Designing a nanobody against a DUF2634 domain-containing protein

This site mixes two kinds of chemistry. Hydrophobic and aromatic side chains sit alongside polar groups that give up water only at a cost, so a binder has to cover the former without stranding the latter. The target is a DUF2634 domain-containing protein from Eubacteriales, possibly just one domain of it. Every structure here is computed, and every effect on binding is a prediction rather than a measurement.

Target sequence: MSISNINQFNWIDSFLSDISIRSNNVQMRIIAEESVTYKLSFIEYIALEYIGHWDESIIESIQADLQGELIEKALSEVKKNYLDTEIPFCEKHIYDTWIQVNIKISDGGEVKVVCKDITIEVTSE

Starting nanobody: QVQLQESGGGLVQAGGSLRLSCAASGSLDDFLIMGWYRQAPGKEREFVAGIFIGGLTDYADSVKGRFTISRDNAKNTVYLQMNSLKPEDTAVYYCAVGDRRRTGVTLRSLGSYDYWGQGTQVTVSS

The predicted pose of the binder on its target:
């Protein structure tokens, strides 16, 4: 999924109903109008920050960028974790293009994910 | 019991524009996804553009910035505005729609689309 398409879409008044972590992926379910549910999968994530959870999770915005402080922080931590190993994982991650996704919640909460790709599945009830 | 009718194909010079339309008729009045695929001779059918019922879109890299997908839910019609056409855009263009009752659909998966049109030829001359 192109990040420009995610940035151009109007996410306002959608509801973040859940976040789950499955293996290397983060999944989020976003409930929109007309009984439409978006399931976002953040493929091969290396960072997840979730600050400010409170009662309602009404989305103010979703913005995806190829740059961000969490990308830099996450790659630095991954490099530290593998310096004493013979795992080639660190080289691949350093050269990959990473996406930082920021989801702002109207009550001041925020979710940030760093991942390789974003896929979207849709269900109507 | 859905029928899809494509229109708007034809012959155009490189750099030109075409607008494809696809009207859906039958027993369904809403579609969770609508999209356009294309197939050139000797090649596999490939994704061009897709749009969810809520308006979220996706495009193949080869057409991004040149093609625009849109839908009119009241008319059950999907459109593809094709600008800056190149000879490599020459193909049969198929519209496709996915049933509202499906779960877990994605725009790029062929298996997400339940009904397919017969196709319309687009030929771009140099």
């Amino acid at each position: 999924m192109s990040i420009s398409n995610i940035n151009q879409f109007n996410w306002i008044d959608s509801f973040l109903s859940d976040i789950s972590i499955r293996s290397n992926n983060v999944q989020m379910r976003i409930i929109a109008e007309e009984s439409v549910t978006y399931k976002l999968s953040f493929i091969e994530y290396i960072a997840l920050e979730y600050i400010g959870h409170w009662d309602e999770s009404i989305i103010e915005s979703i913005q995806a960028d190829l740059q961000g402080e969490l990308i830099e922080k996450a790659l630095s931590e991954v490099k530290k974790n593998y310096l004493d190993t013979e795992i080639p994982f660190c080289e691949k991650h350093i050269y990959d293009t990473w996406i930082q996704v920021n989801i702002k919640i109207s009550d001041g909460g925020e979710v940030k994910v760093v991942c390789k790709d974003i896929t979207i599945e849709v269900t109507s009830e | 019991q859905v029928q899809l009718q494509e229109s708007g194909g034809g012959l155009v010079q490189a750099g030109g524009s075409l607008r494809l339309s696809c009207a859906a008729s039958g027993s369904l009045d809403d579609f969770l996804i609508m999209g356009w695929y294309r197939q050139a001779p000797g090649k596999e059918r490939e994704f061009v553009a897709g749009i969810f019922i809520g308006g979220l879109t996706d495009y193949a890299d080869s057409v991004k910035g040149r093609f625009t997908i849109s839908r009119d839910n009241a008319k059950n019609t999907v459109y593809l505005q094709m600008n800056s056409l190149k000879p490599e855009d020459t193909a049969v263009y198929y519209c496709a729609v996915g049933d509202r009752r499906r779960t877990g659909v994605t725009l790029r998966s062929l298996g997400s689309y339940d009904y397919w049109g017969q196709g319309t030829q687009v030929t771009v001359s140099s």

Residues are numbered sequentially along each chain, not by an antibody scheme. Each trial alters the current lead, the best design so far, and is compared with it.

Say we engineer Leu32→Glu into the binder's CDR1. Gain, loss, or no real change in binding?

Result: A large predicted loss. Leu32 rests against the target's Val122, and the variant cannot be placed reliably on the target. A charge beside that hydrophobic side chain is probably costly to bury.

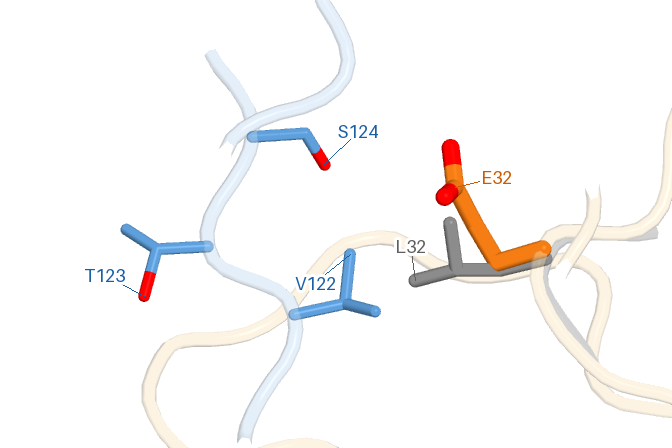
Leu32→Glu near target Val122, Thr123 and Ser124, with the old side chain gray, the new one orange and target residues blue. The close-ups each come from a single predicted structure, whose polar contacts are dashed; some don't hold up in repeat predictions, and the text doesn't count them.

What does Asp58→Asn in CDR2 do to the strength of the complex?

Result: It is predicted to weaken it greatly. Asp58 lies against the target's Met1, while the Asn variant has no dependable binding position. The two side chains are similar in size, so the negative charge may matter, perhaps by attracting the target's amino terminus.

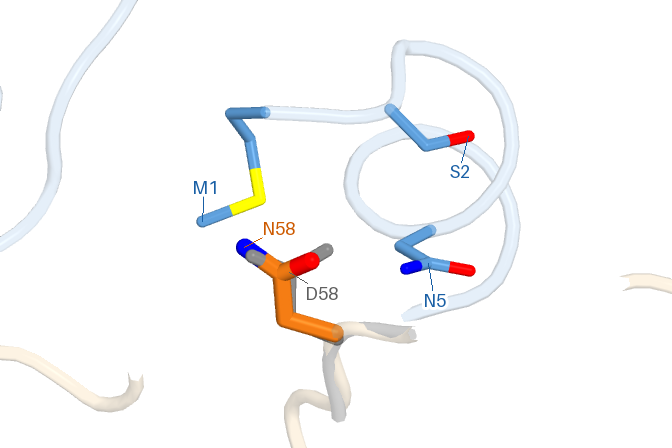
Asp58→Asn near target Met1, Ser2 and Asn5.

Rate Arg102→Lys in CDR3: helps, hurts, or neutral?

Result: It helps in the prediction, and Lys102 enters the current lead. Both side chains only graze the target's Thr123 and Ser124. Elsewhere, binder Asp58 gains a hydrogen bond to target Asn5, but nothing local explains the improvement.

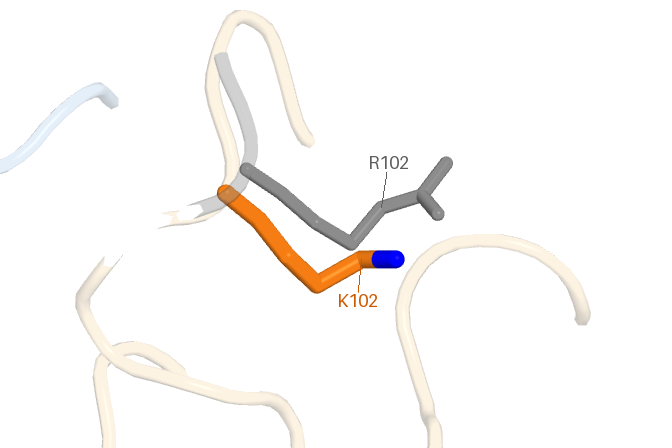
Arg102→Lys, with no target residue close enough to be drawn.

Suppose we put Leu56→Ile into CDR2. Does binding gain, lose, or stay level?

Result: A large computed loss. Leu56 nestles against the target's Phe9, Tyr38 and Ile120, whereas the Ile variant finds no convincing fit. Isoleucine is just as hydrophobic but branches nearer the backbone, which suggests that shape matters here.

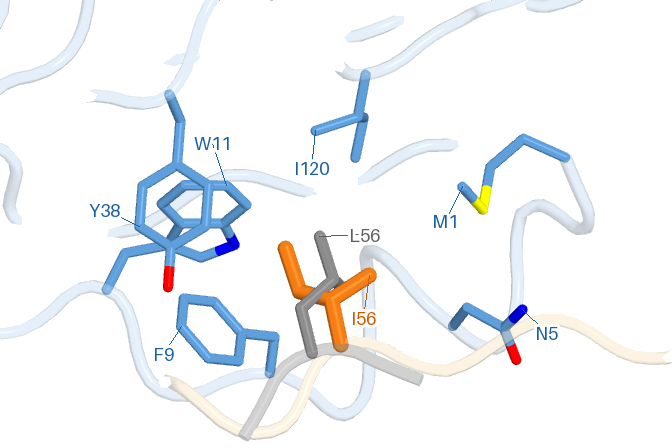
Leu56→Ile among target Phe9, Trp11, Tyr38 and Ile120.

What does Thr106→Ser in CDR3 do to the complex's strength?

Result: It weakens the modelled complex. Thr106 leans on the target's Glu121, but serine, a methyl group smaller, only brushes Ile120 and Glu121. Binder Phe52 and Val105 gain packing against target Ile120 and Val122 respectively, while the bond from binder Asp58 to target Asn5 disappears.

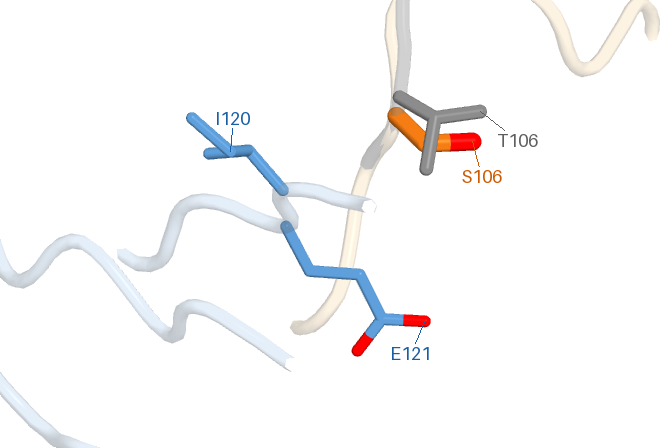
Thr106→Ser beside target Ile120 and Glu121.

How would you rate Gly55→Leu + Tyr59→Glu + Gly111→Ser, spanning CDR2 and CDR3?

Result: The set is predicted to help, and all three are carried forward. Glu59 hydrogen-bonds to the target's Asn5, which Tyr59 hardly reached. Position 55 still just skims target Phe9, and 111 makes no lasting contact. Binder Thr57 and Lys64 gain hydrogen bonds to target Asn5 and Ser4 respectively, and binder Phe52 gains packing against target Ile120, though binder Asp58 loses its bond to Asn5. The reworked polar network is a plausible cause, but no substitution is isolated.

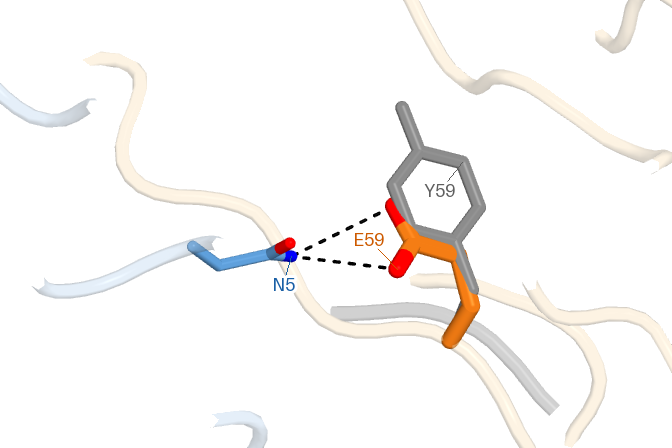
Tyr59→Glu beside target Asn5.

Say we introduce Leu55→Gly + Thr106→Ser. Gain, loss, or no real change?

Result: A predicted gain, and both join the current lead. Restored Gly55 grazes the target's Phe9 as leucine did, and Ser106 again loosens contact with target Glu121. These contacts do not explain the gain. Since Ser106 alone scored worse earlier, either its effect depends on context or removing Leu55 outweighs it.

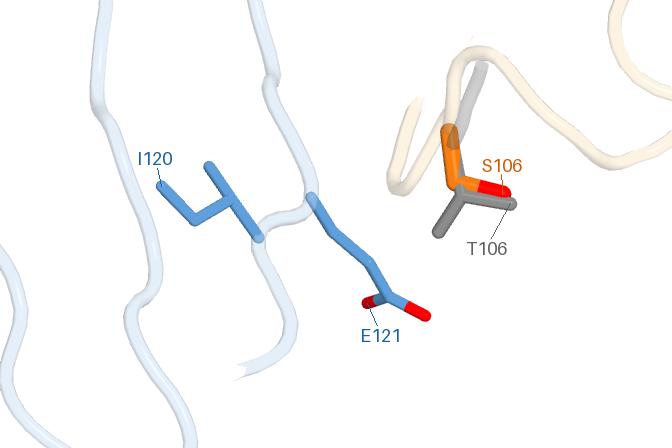
Thr106→Ser next to target Ile120 and Glu121.

What does Gly104→Ser in CDR3 do to the strength of the complex?

Result: Nothing notable is predicted, so glycine stays. The Gly104 backbone hydrogen-bonds to the target's Val122 and Thr123, whereas serine bonds to Glu121. Binder Arg100 also loses its hold on target Glu34 and Ser124. Apparently the loop can trade these contacts at little cost.

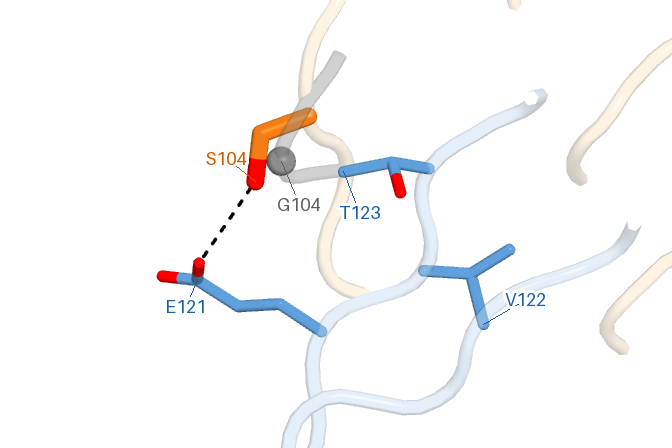
Gly104→Ser near target Glu121, Val122 and Thr123.

Rate Val105→Ile in CDR3: helps, hurts, or neutral?

Result: Neutral as modelled, and valine is retained. Both residues lie against the target's Val122 and pair with its backbone through hydrogen bonding. The extra carbon seems to find nothing new to cover.

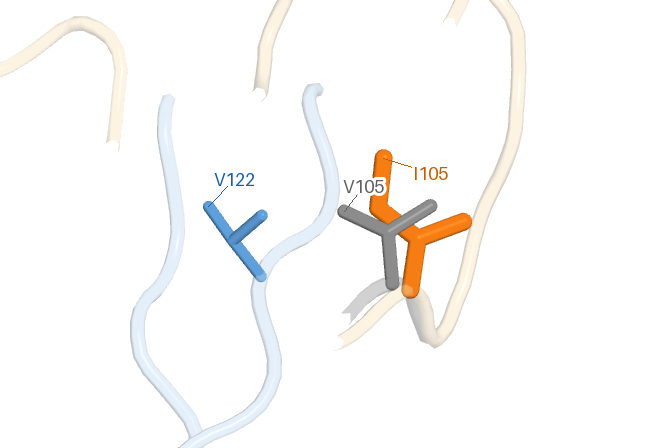
Val105→Ile against target Val122.

Suppose the binder receives Leu56→Met. Gain, loss, or no real change?

Result: A predicted loss. Leu56 now contacts the target's Asn5, Phe9, Trp11, Tyr38 and Ile120. Methionine keeps the hydrophobic partners and exchanges Asn5 for Met1. Its flexible, unbranched chain may fill this patch less snugly.

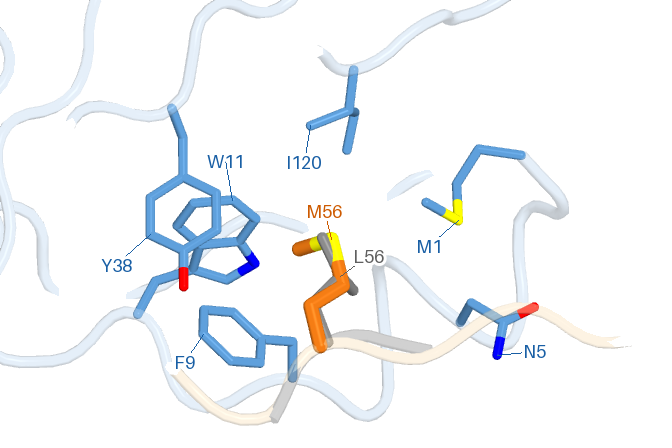
Leu56→Met among target Met1, Asn5, Phe9, Trp11, Tyr38 and Ile120.

How does Gly54→Ser + Leu56→Phe + Asp58→Glu, all in CDR2, affect the complex's strength?

Result: It is expected to weaken it greatly. No trustworthy arrangement emerges. All three positions grow: 54 near the target's Phe9 and Tyr38, 56 in the hydrophobic patch, and 58 against target Met1. Crowding is plausible, but the blame cannot be divided.

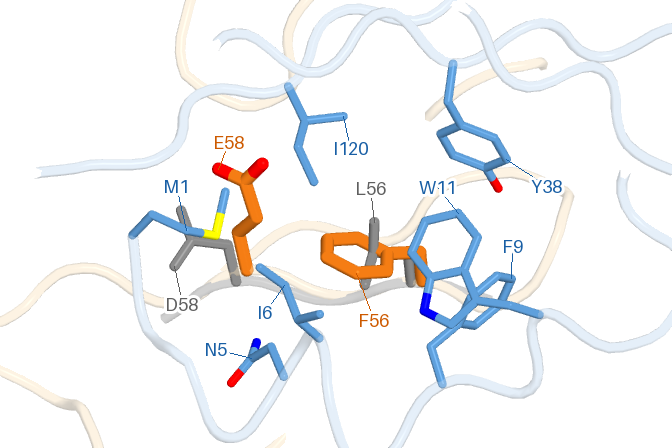
Leu56→Phe + Asp58→Glu near target Met1, Phe9, Trp11, Tyr38 and Ile120.

Rate Leu56→Thr + Gly104→Pro: helps, hurts, or neutral?

Result: The pair hurts badly in the prediction, leaving the binder's placement uncertain. Threonine brings a shorter, polar side chain to the hydrophobic patch, and proline removes the backbone NH at a position that bonded to target Val122 and Thr123. This trial alone cannot separate them.

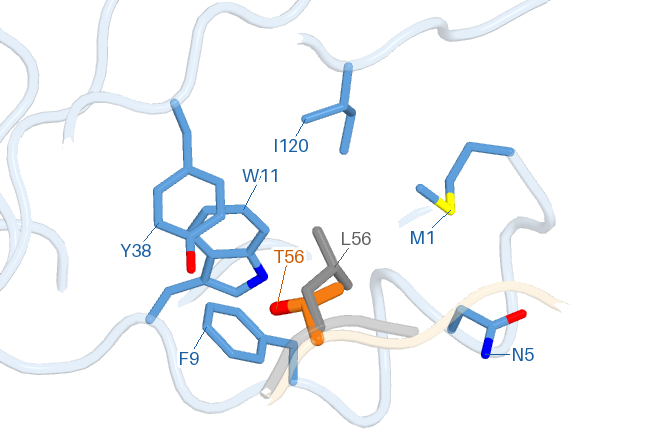
Leu56→Thr, laid onto the earlier design's pose, near target Phe9, Trp11, Tyr38 and Ile120.

Say we engineer in Glu59→Tyr + Ser106→Thr. Does binding gain, lose, or hold steady?

Result: A computed loss. Thr106 regains its contact with the target's Glu121, but Tyr59 makes no hydrogen bond to target Asn5. Binder Thr57 also loses a bond to Asn5, and binder Phe52 loses packing against target Ile120. This fits a useful role for Glu59 without proving one.

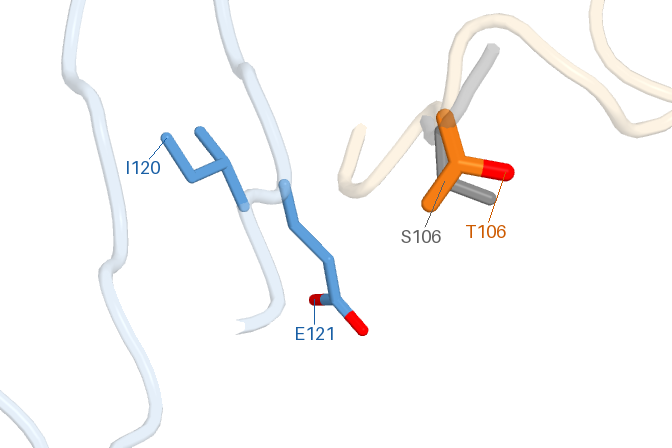
Ser106→Thr beside target Ile120 and Glu121.

What does Gly54→Pro + Glu59→Lys do to the strength of the complex?

Result: It weakens the predicted complex severely, with no reliable docking. Proline restricts the CDR2 backbone near the target's Phe9 and Tyr38, while lysine reverses the charge of a residue that bonded to target Asn5. Either could be responsible.

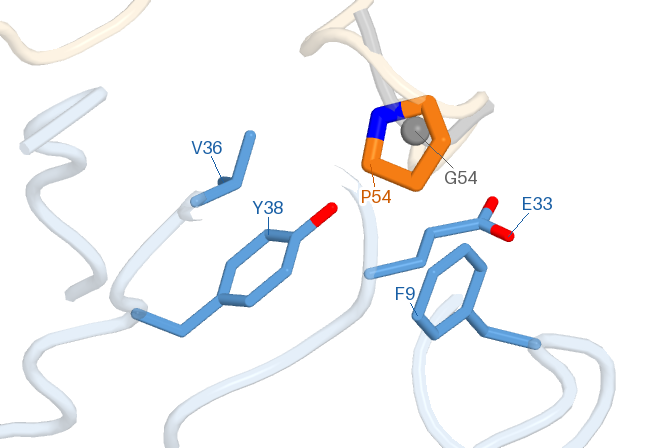
Gly54→Pro near target Phe9, Glu33, Val36 and Tyr38.

Rate Gly104→Pro by itself: helps, hurts, or neutral?

Result: It is predicted to help, and Pro104 enters the current lead. Proline settles against the target's Glu121, giving up glycine's backbone bonds to Val122 and Thr123. As with serine, binder Arg100 releases target Glu34 and Ser124. The ring may add packing and stiffen CDR3 in a suitable shape. This points to Thr56 as the problem in the earlier pair.

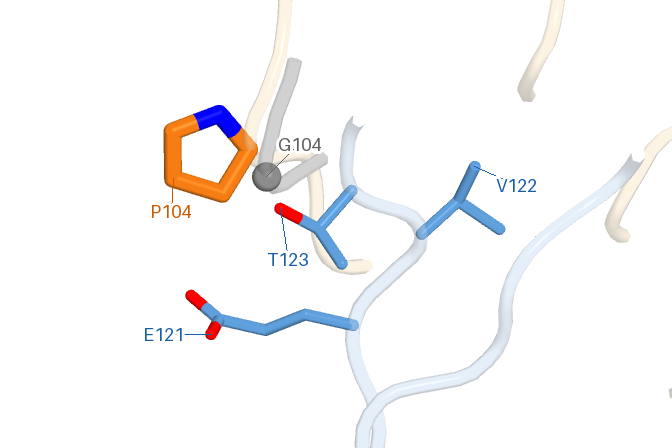
Gly104→Pro near target Glu121, Val122 and Thr123.

Suppose we make Glu59→Tyr + Thr103→Ser, in CDR2 and CDR3. Gain, loss, or no real change?

Result: A large predicted loss. Ser103 keeps threonine's contact with the target's Thr123, while Tyr59 lies against target Asn5 without a hydrogen bond. Binder Thr57 and Lys64 lose bonds to target Asn5 and Ser4, and binder Leu56 leaves target Met1, though binder Leu32 gains contact with target Ser124. The disrupted polar network again suggests position 59, but Ser103 may contribute.

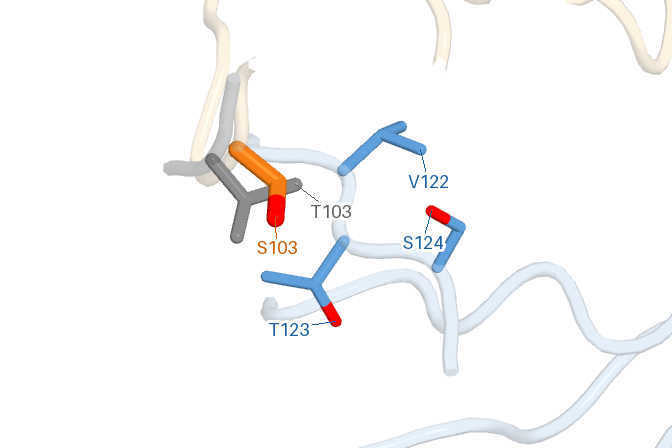
Thr103→Ser near target Val122, Thr123 and Ser124.

What does Phe52→Ile + Gly54→Pro + Thr103→Phe, across CDR2 and CDR3, do to the complex's strength?

Result: It is predicted to weaken it greatly, and no credible complex forms. Phe52 spans the target's Tyr38, Ile120, Glu121 and Val122, an area isoleucine may be too small to cover. Proline constrains CDR2, and Phe103 adds bulk beside target Thr123. Their separate effects are unknown.

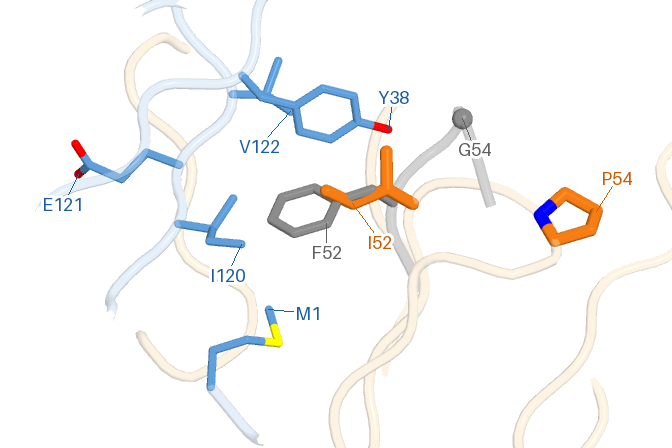
Phe52→Ile + Gly54→Pro, laid onto the earlier design's pose, near target Tyr38, Ile120, Glu121 and Val122.

The best design overall carries Tyr59→Glu + Arg102→Lys + Gly104→Pro + Thr106→Ser + Gly111→Ser. Its interface is modelled with confidence, and its predicted binding is far better than that of the starting nanobody.

Final sequence: QVQLQESGGGLVQAGGSLRLSCAASGSLDDFLIMGWYRQAPGKEREFVAGIFIGGLTDEADSVKGRFTISRDNAKNTVYLQMNSLKPEDTAVYYCAVGDRRKTPVSLRSLSSYDYWGQGTQVTVSS

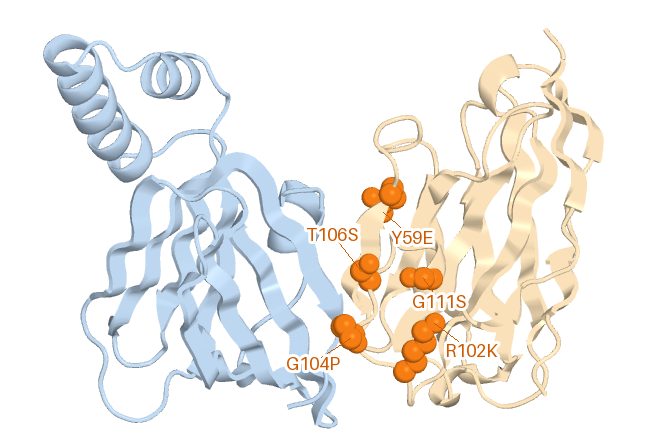
The final complex, with the target pale blue, the binder pale orange and side chains that differ from the start as orange spheres.

For this target, the predictions favor a closely fitted hydrophobic center. Binder Leu56 covers target Phe9, Trp11, Tyr38 and Ile120, with binder Phe52 alongside, while binder Leu32 and Val105 meet target Val122. Position 105 accepts isoleucine too, preserving its backbone pairing.

Around target Met1, Ser4 and Asn5, they favor acidic binder residues at 58 and 59, with Thr57 and framework Lys64 supplying hydrogen bonds. In the binder's CDR3 they favor Lys102 and Pro104, with Thr103 retained against target Thr123; the evidence for Ser106 is mixed, and Ser111 is never tested alone.

They disfavor a charge at binder position 32, neutralizing Asp58, and every tested replacement of Leu56. Changing Gly54 or Glu59 also looks risky, although those substitutions come only in combinations.